Designing an antibody Fv against a DUF3562 protein

The starting design is an antibody Fv that sits against a largely helical DUF3562 domain-containing protein from Nocardioides iriomotensis. Every structure and outcome here is a computed prediction, and none comes from an experiment.

Target: MTLASQVAPDEETRVADVRARLRERFPDLDEDLITRAVDEAHRALDGASVRDFVPILVEKRARDVLLEHSRQ

Starting design: VH: EVQLQQSGPELVKPGASVKVSCKASGYDFTIYYIYWVKQNHGESLEWIAYIDPVSGSIFYNQKFQGKATVTLDKSSSTAFMHLNSLTSEDSAVYYCARDAYVPGFWGQGTLVTVSA VL: QAVVTQESALTTSPGETVTLTCRSSTGAITTDNDANWVQEKPDHLFSGLIGVRNIRAPGVPARFSGSLTGDKAVLTITGAQTEDEAIYFCALEYNGRWVFGGGTKLTVL

Binder residues carry H: for the heavy chain or L: for the light chain, and target residues have no prefix. Numbering is sequential along each chain.

The heavy chain lies along the target helix bearing Lys60, Arg61 and Asp64, with H:Tyr33 and H:Tyr50 hydrogen-bonding to Asp64 and H:Asp52 pairing with Arg61. The light chain adds salt bridges from L:Asp32 to Arg25, from L:Asp34 and L:Glu93 to Arg63, and from L:Arg53 to Glu59. Each step applies a few swaps to the incumbent, the best design so far.

In terms of binding the target, L:Asp32Glu with L:Asn95His presumably makes the binder inferior to the incumbent. The longer acid in CDR-L1 still lies against Arg25 but loses the salt bridge. In CDR-L3, histidine only grazes Leu67 and Arg71, where asparagine packed and made a backbone hydrogen bond. Either loss could be responsible.

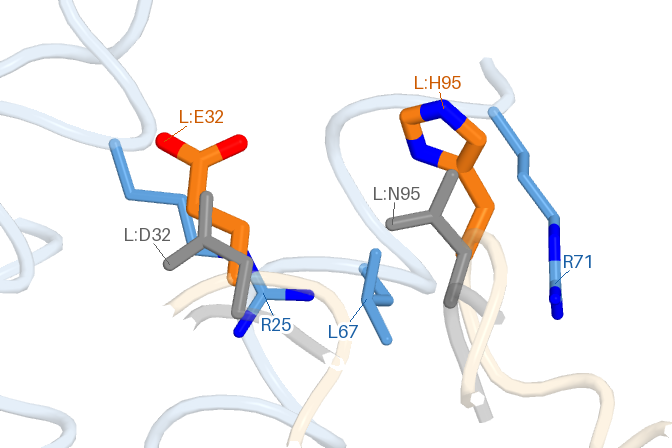
L:Asn95His and L:Asp32Glu near Arg25, Leu67 and Arg71, with old side chains gray, new ones orange and target residues blue. Each close-up shows one of several predicted models, with close polar atoms joined by dashes; some don't hold up in repeat predictions, and the text doesn't count them.

The variant with L:Asp32Gln and L:Glu93Lys looks, in the prediction, like a far worse binder than the incumbent. It has no reliable pose, so its contacts are unknown. The swaps remove acids that paired with Arg25 and Arg63, and a lysine beside Arg63 would plausibly be repelled.

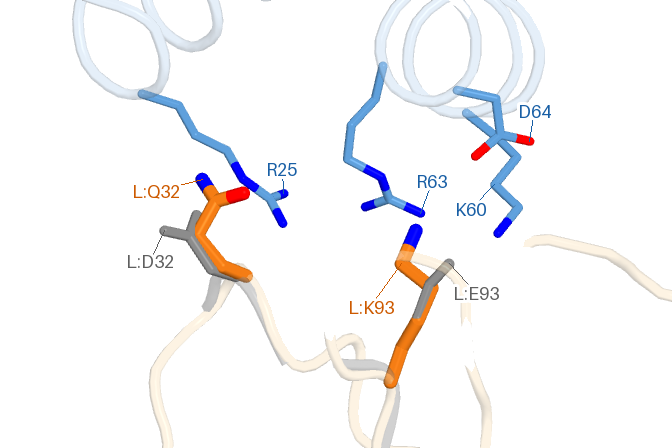
L:Glu93Lys and L:Asp32Gln laid onto the earlier pose, near Arg25, Lys60, Arg63 and Asp64.

The variant with H:Ile31Trp and L:Gly96Gln shows better predicted binding and becomes the incumbent. In CDR-H1, tryptophan keeps the packing on Leu45 and Ala48 and extends it to Gly47, though a backbone hydrogen bond to Arg61 drops out. Glycine in CDR-L3 hardly reached Leu67, whereas glutamine packs there and hydrogen-bonds to Asp64, Glu68 and Arg71. An amide both donates and accepts hydrogen bonds, which suits such mixed charges. Both swaps may contribute.

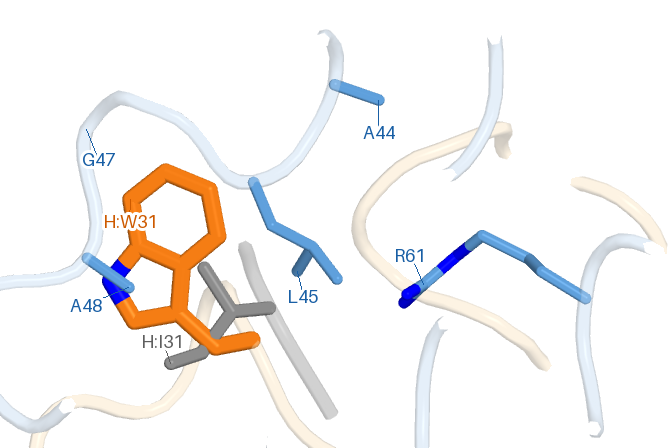
H:Ile31Trp with Ala44, Leu45, Gly47, Ala48 and Arg61.

Following H:Asp28Glu and L:Asn95Gln, the complex shows impaired predicted binding. Neither acid at H:28, in CDR-H1, holds a steady contact. Glutamine preserves the contacts with Leu67 and Arg71 but gives up the hydrogen bond that L:Asn95 makes to Arg25 in the incumbent, a possible cost.

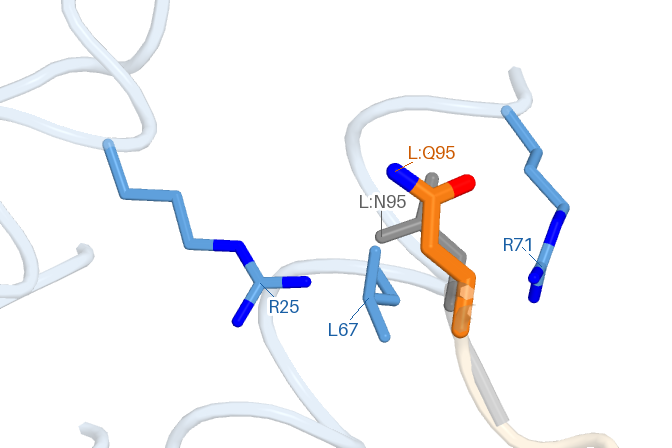
L:Asn95Gln with Arg25, Leu67 and Arg71.

Combining H:Tyr32Ala, H:Tyr50Leu and L:Asp32Tyr presumably leaves the binder far inferior to the incumbent. No dependable pose emerges. The swaps take away a ring on Phe53 and Leu57, a hydroxyl bonded to Asp64 and the charge paired with Arg25, so the blame cannot be divided.

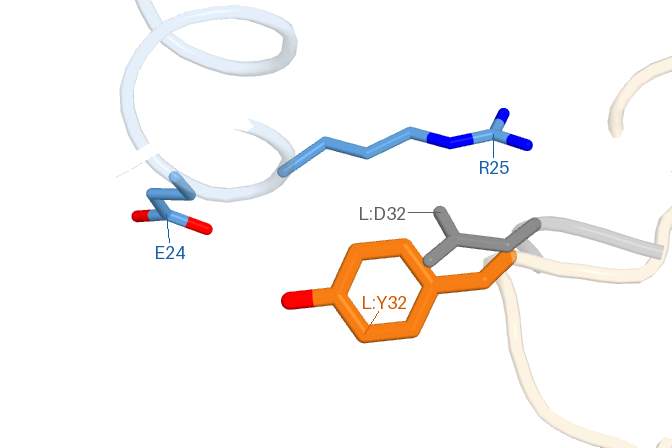
L:Asp32Tyr overlaid on the earlier pose, beside Glu24 and Arg25.

With H:Asp28Glu and L:Asp34Glu, the design looks like a worse binder than the incumbent in the model. H:28 again finds no partner, and L:34 in CDR-L1 keeps its salt bridge to Arg63. The contacts do not explain the decline.

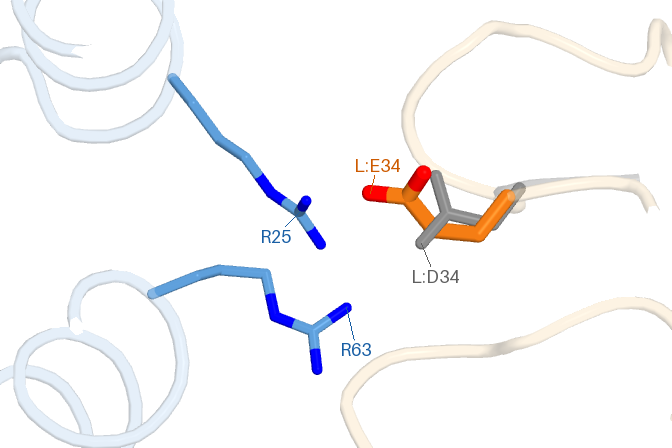
L:Asp34Glu with Arg25 and Arg63.

The variant pairing L:Asp34Glu with L:Asn95Gln shows poorer computed binding. The glutamate now bridges to Lys60 as well as Arg63, but the glutamine keeps only its packing on Leu67, losing the hydrogen bonds to Arg25 and Arg71. An added salt bridge need not mean a better interface.

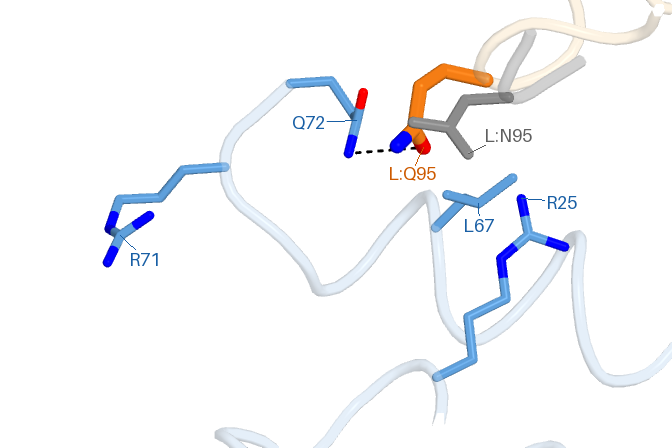
L:Asn95Gln with Arg25, Leu67, Arg71 and Gln72.

After H:Tyr50Phe and H:Tyr101Leu, predicted binding is severely impaired. The variant cannot be placed with confidence. Phenylalanine in CDR-H2 lacks the hydroxyl that bonded to Asp64, and leucine in CDR-H3 replaces a ring resting on Ile56. The hydroxyl is a reasonable suspect, though it is not tested alone.

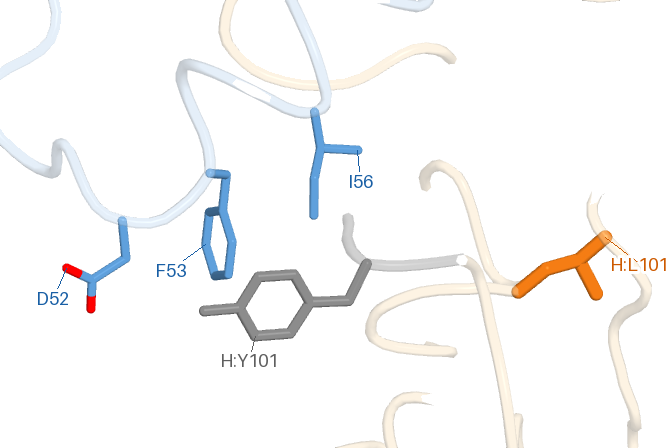
H:Tyr101Leu set onto the earlier pose, near Asp52, Phe53 and Ile56.

For binding the target, H:Tyr35His, H:Val54Ala and L:Asn95Thr presumably make the binder much inferior to the incumbent. H:35 loses its faint touch on Lys60, and alanine in CDR-H2 scarcely reaches Arg61, on which valine packed. Threonine only brushes Leu67 and bonds to neither Arg25 nor Arg71. Contacts gained elsewhere apparently cannot repay this thinning of the interface.

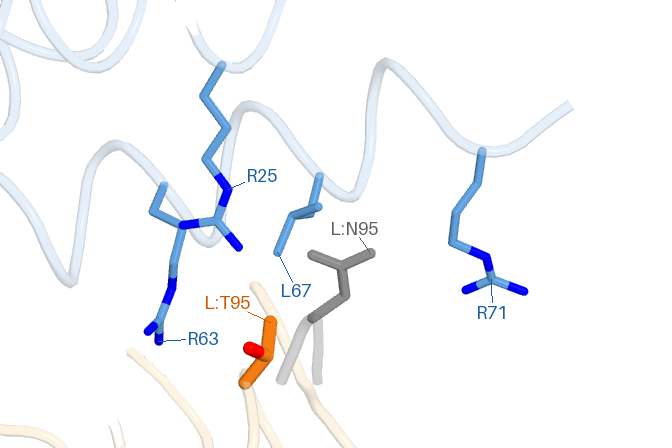
L:Asn95Thr with Arg25, Arg63, Leu67 and Arg71.

The variant carrying H:Tyr33Gln, H:Tyr35Ser and L:Asp32Asn is predicted to be a worse binder than the incumbent. Glutamine in CDR-H1 hydrogen-bonds to Lys60 and Asp64 but lacks the tyrosine's packing on Leu57 and Arg61. Serine makes no steady contact, and the uncharged L:Asn32 lets go of Arg25. Lost packing and a lost salt bridge probably outweigh the new bonds.

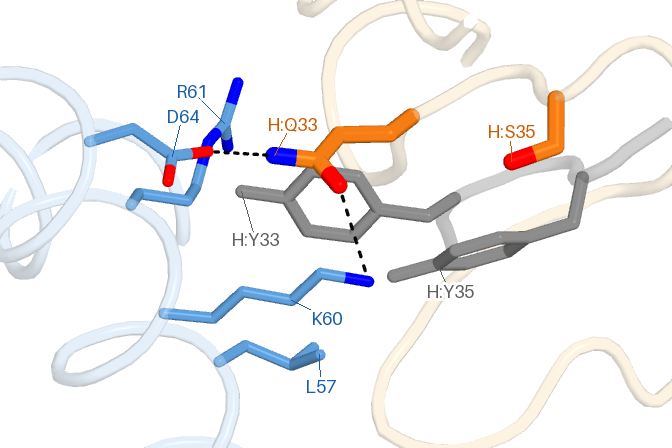
H:Tyr33Gln and H:Tyr35Ser with Leu57, Lys60, Arg61 and Asp64.

The H:Tyr50Asp and L:Gln96Glu variant shows poorer modelled binding. The short aspartate barely reaches Lys60 and loses the bond to Asp64. Glutamate gains a salt bridge to Arg71, but it cannot donate hydrogen bonds as glutamine did, and its charge sits close to Asp64. This suggests that Asp64 prefers neutral donors as neighbors.

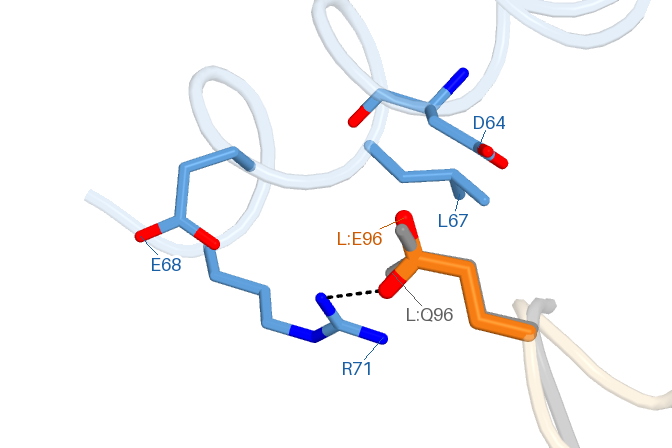
L:Gln96Glu with Asp64, Leu67, Glu68 and Arg71.

Following H:Gly104Glu and L:Asn95Gln, the complex shows improved predicted binding, and both swaps are carried forward. The glutamate in CDR-H3 only skims Phe53, and the glutamine again forfeits the bond to Arg25. Nearby, H:Ala100 gains a backbone hydrogen bond to Lys60. Replacing a flexible glycine may settle the loop, but the direct contacts explain little.

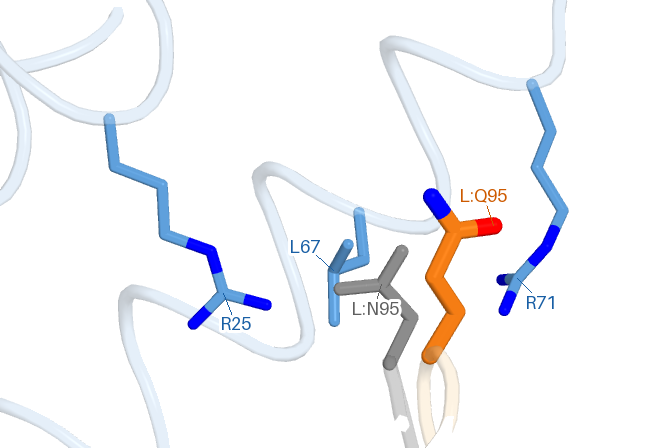
L:Asn95Gln beside Arg25, Leu67 and Arg71.

Introducing H:Ser55Trp and L:Gln96Tyr presumably leaves binding on par with the incumbent, which stays. Serine in CDR-H2 hardly met Arg61, while tryptophan covers it along with Glu40, Ala41, Ala44 and Val65. Tyrosine keeps a bond to Arg71 but abandons Asp64 and Leu67. A gain and a loss may be cancelling.

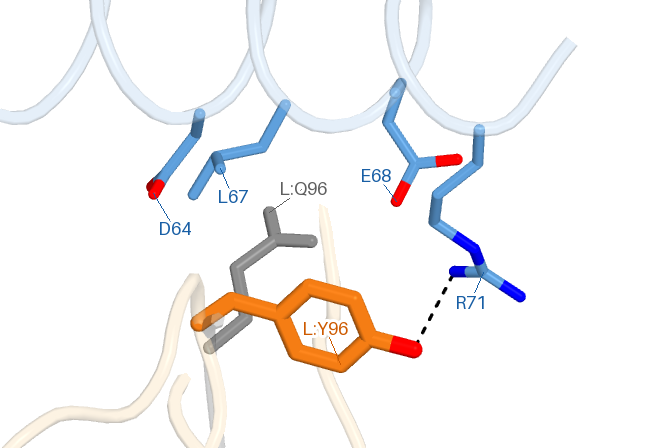
L:Gln96Tyr with Asp64, Leu67, Glu68 and Arg71.

The variant with H:Tyr101Pro and L:Gln95Asn looks like neither a better nor a worse binder in the prediction, and it is not kept. Proline holds Phe53 but leaves Ile56, while the restored asparagine regains Arg25 and loses the backbone bond to Arg71. In this pairing, at least, H:101 can do without an aromatic ring.

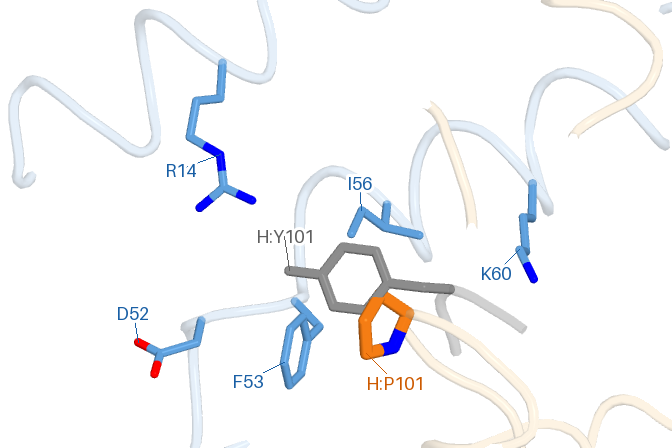
H:Tyr101Pro with Arg14, Asp52, Phe53, Ile56 and Lys60.

The L:Asp34Glu and L:Glu93Met variant shows better computed binding and takes over as incumbent. L:Glu34 now forms salt bridges with both Arg25 and Arg63. Methionine trades the salt bridge at L:93 for packing on Arg63 and removes a negative charge near Asp64. Since L:Asp34Glu appeared in losing variants earlier, it may pay off only once the neighboring acid is gone.

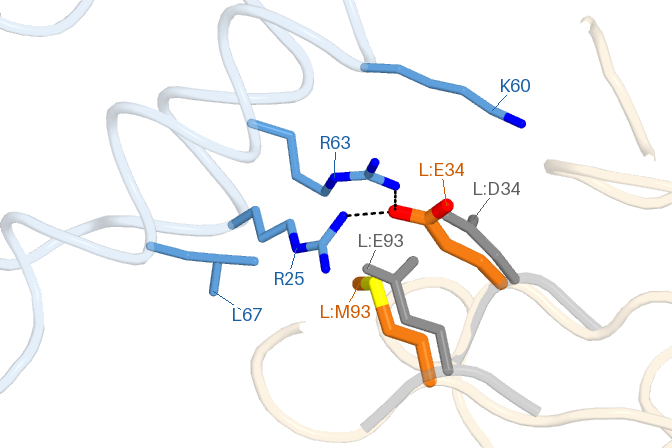
L:Asp34Glu and L:Glu93Met with Arg25, Lys60, Arg63 and Leu67.

With H:Asp28Glu, H:Val54Ile and H:Ile58Thr, the complex shows improved predicted binding, and all three join the incumbent. This time H:Glu28 reaches the target's loop, packing on Ala48 and Ser49 and hydrogen-bonding to Ser49 and the backbone of Val50. The larger isoleucine keeps Arg61 and adds Ala44 and Leu45. H:58 makes no steady contact before or after. The first two swaps are the likelier contributors, although H:Glu28 evidently depends on its surroundings.

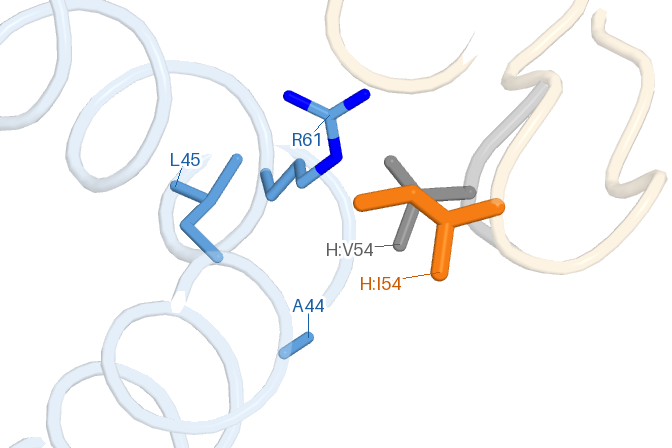
H:Val54Ile with Ala44, Leu45 and Arg61.

In terms of binding, H:Tyr101Arg with L:Met93Phe presumably makes the design far inferior to the incumbent. No trustworthy pose is found. The tyrosine packed on Phe53 and Ile56 and bonded to Arg14 and Lys60, so arginine would bring positive charge among like charges. A rigid phenylalanine may also fit Arg63 less well than flexible methionine.

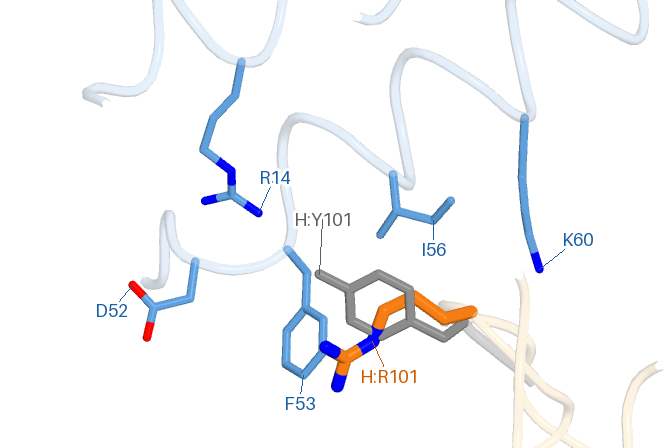
H:Tyr101Arg superimposed on the earlier pose, near Arg14, Phe53, Ile56 and Lys60.

The variant with L:Glu34Met and L:Arg53Tyr looks like a far worse binder than the incumbent in the model. Its placement is uncertain. Methionine cannot form the salt bridges to Arg25 and Arg63, and tyrosine in CDR-L2 cannot form the one to Glu59. Removing the like charge beside Arg21 apparently does not compensate.

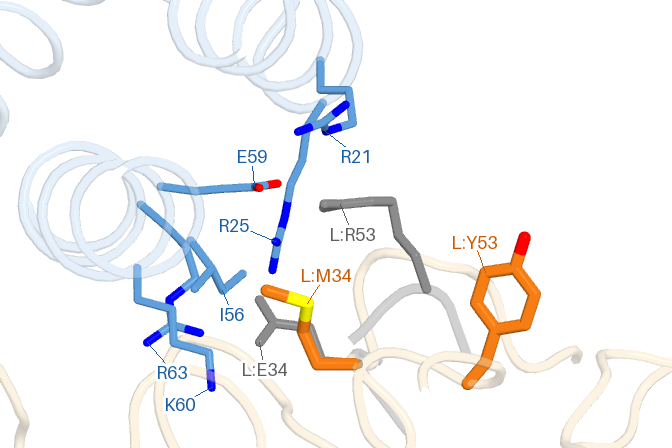
L:Glu34Met and L:Arg53Tyr laid onto the earlier pose, near Arg21, Arg25, Glu59 and Arg63.

The best design overall carries H:Asp28Glu, H:Ile31Trp, H:Val54Ile, H:Ile58Thr, H:Gly104Glu, L:Asp34Glu, L:Glu93Met, L:Asn95Gln and L:Gly96Gln. It is predicted to bind far better than the start, with a confidently modelled interface.

Final design: VH: EVQLQQSGPELVKPGASVKVSCKASGYEFTWYYIYWVKQNHGESLEWIAYIDPISGSTFYNQKFQGKATVTLDKSSSTAFMHLNSLTSEDSAVYYCARDAYVPEFWGQGTLVTVSA VL: QAVVTQESALTTSPGETVTLTCRSSTGAITTDNEANWVQEKPDHLFSGLIGVRNIRAPGVPARFSGSLTGDKAVLTITGAQTEDEAIYFCALMYQQRWVFGGGTKLTVL

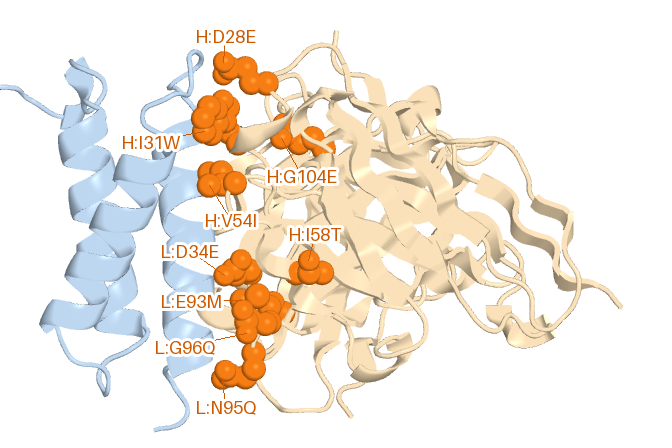
The whole final complex, with the target pale blue, the binder pale orange and side chains that differ from the start as orange spheres.

Because the swaps came in groups, what this target wants is inferred from combinations. The predictions favor acids facing its basic residues: aspartate at L:32 for Arg25 and glutamate at L:34 for Arg25 and Arg63, alongside the untested H:Asp52 and H:Asp99 for Arg61 and Lys60. L:Arg53 supplies the opposite charge for Glu59. Around Asp64 they favor neutral hydrogen-bond donors, namely H:Tyr33, H:Tyr50 and L:Gln96, with uncharged methionine at L:93.

They also favor large nonpolar side chains at H:31 and H:54 over the patch from Ala44 to Ala48, a glutamate at H:28 that can reach Ser49, and packing on Phe53 from H:Tyr32 and H:Tyr101. They weigh against removing the Arg25 salt bridges, dropping the H:Tyr50 hydroxyl, crowding Asp64 with acids, shrinking H:54, and putting positive charge at L:93 or H:101.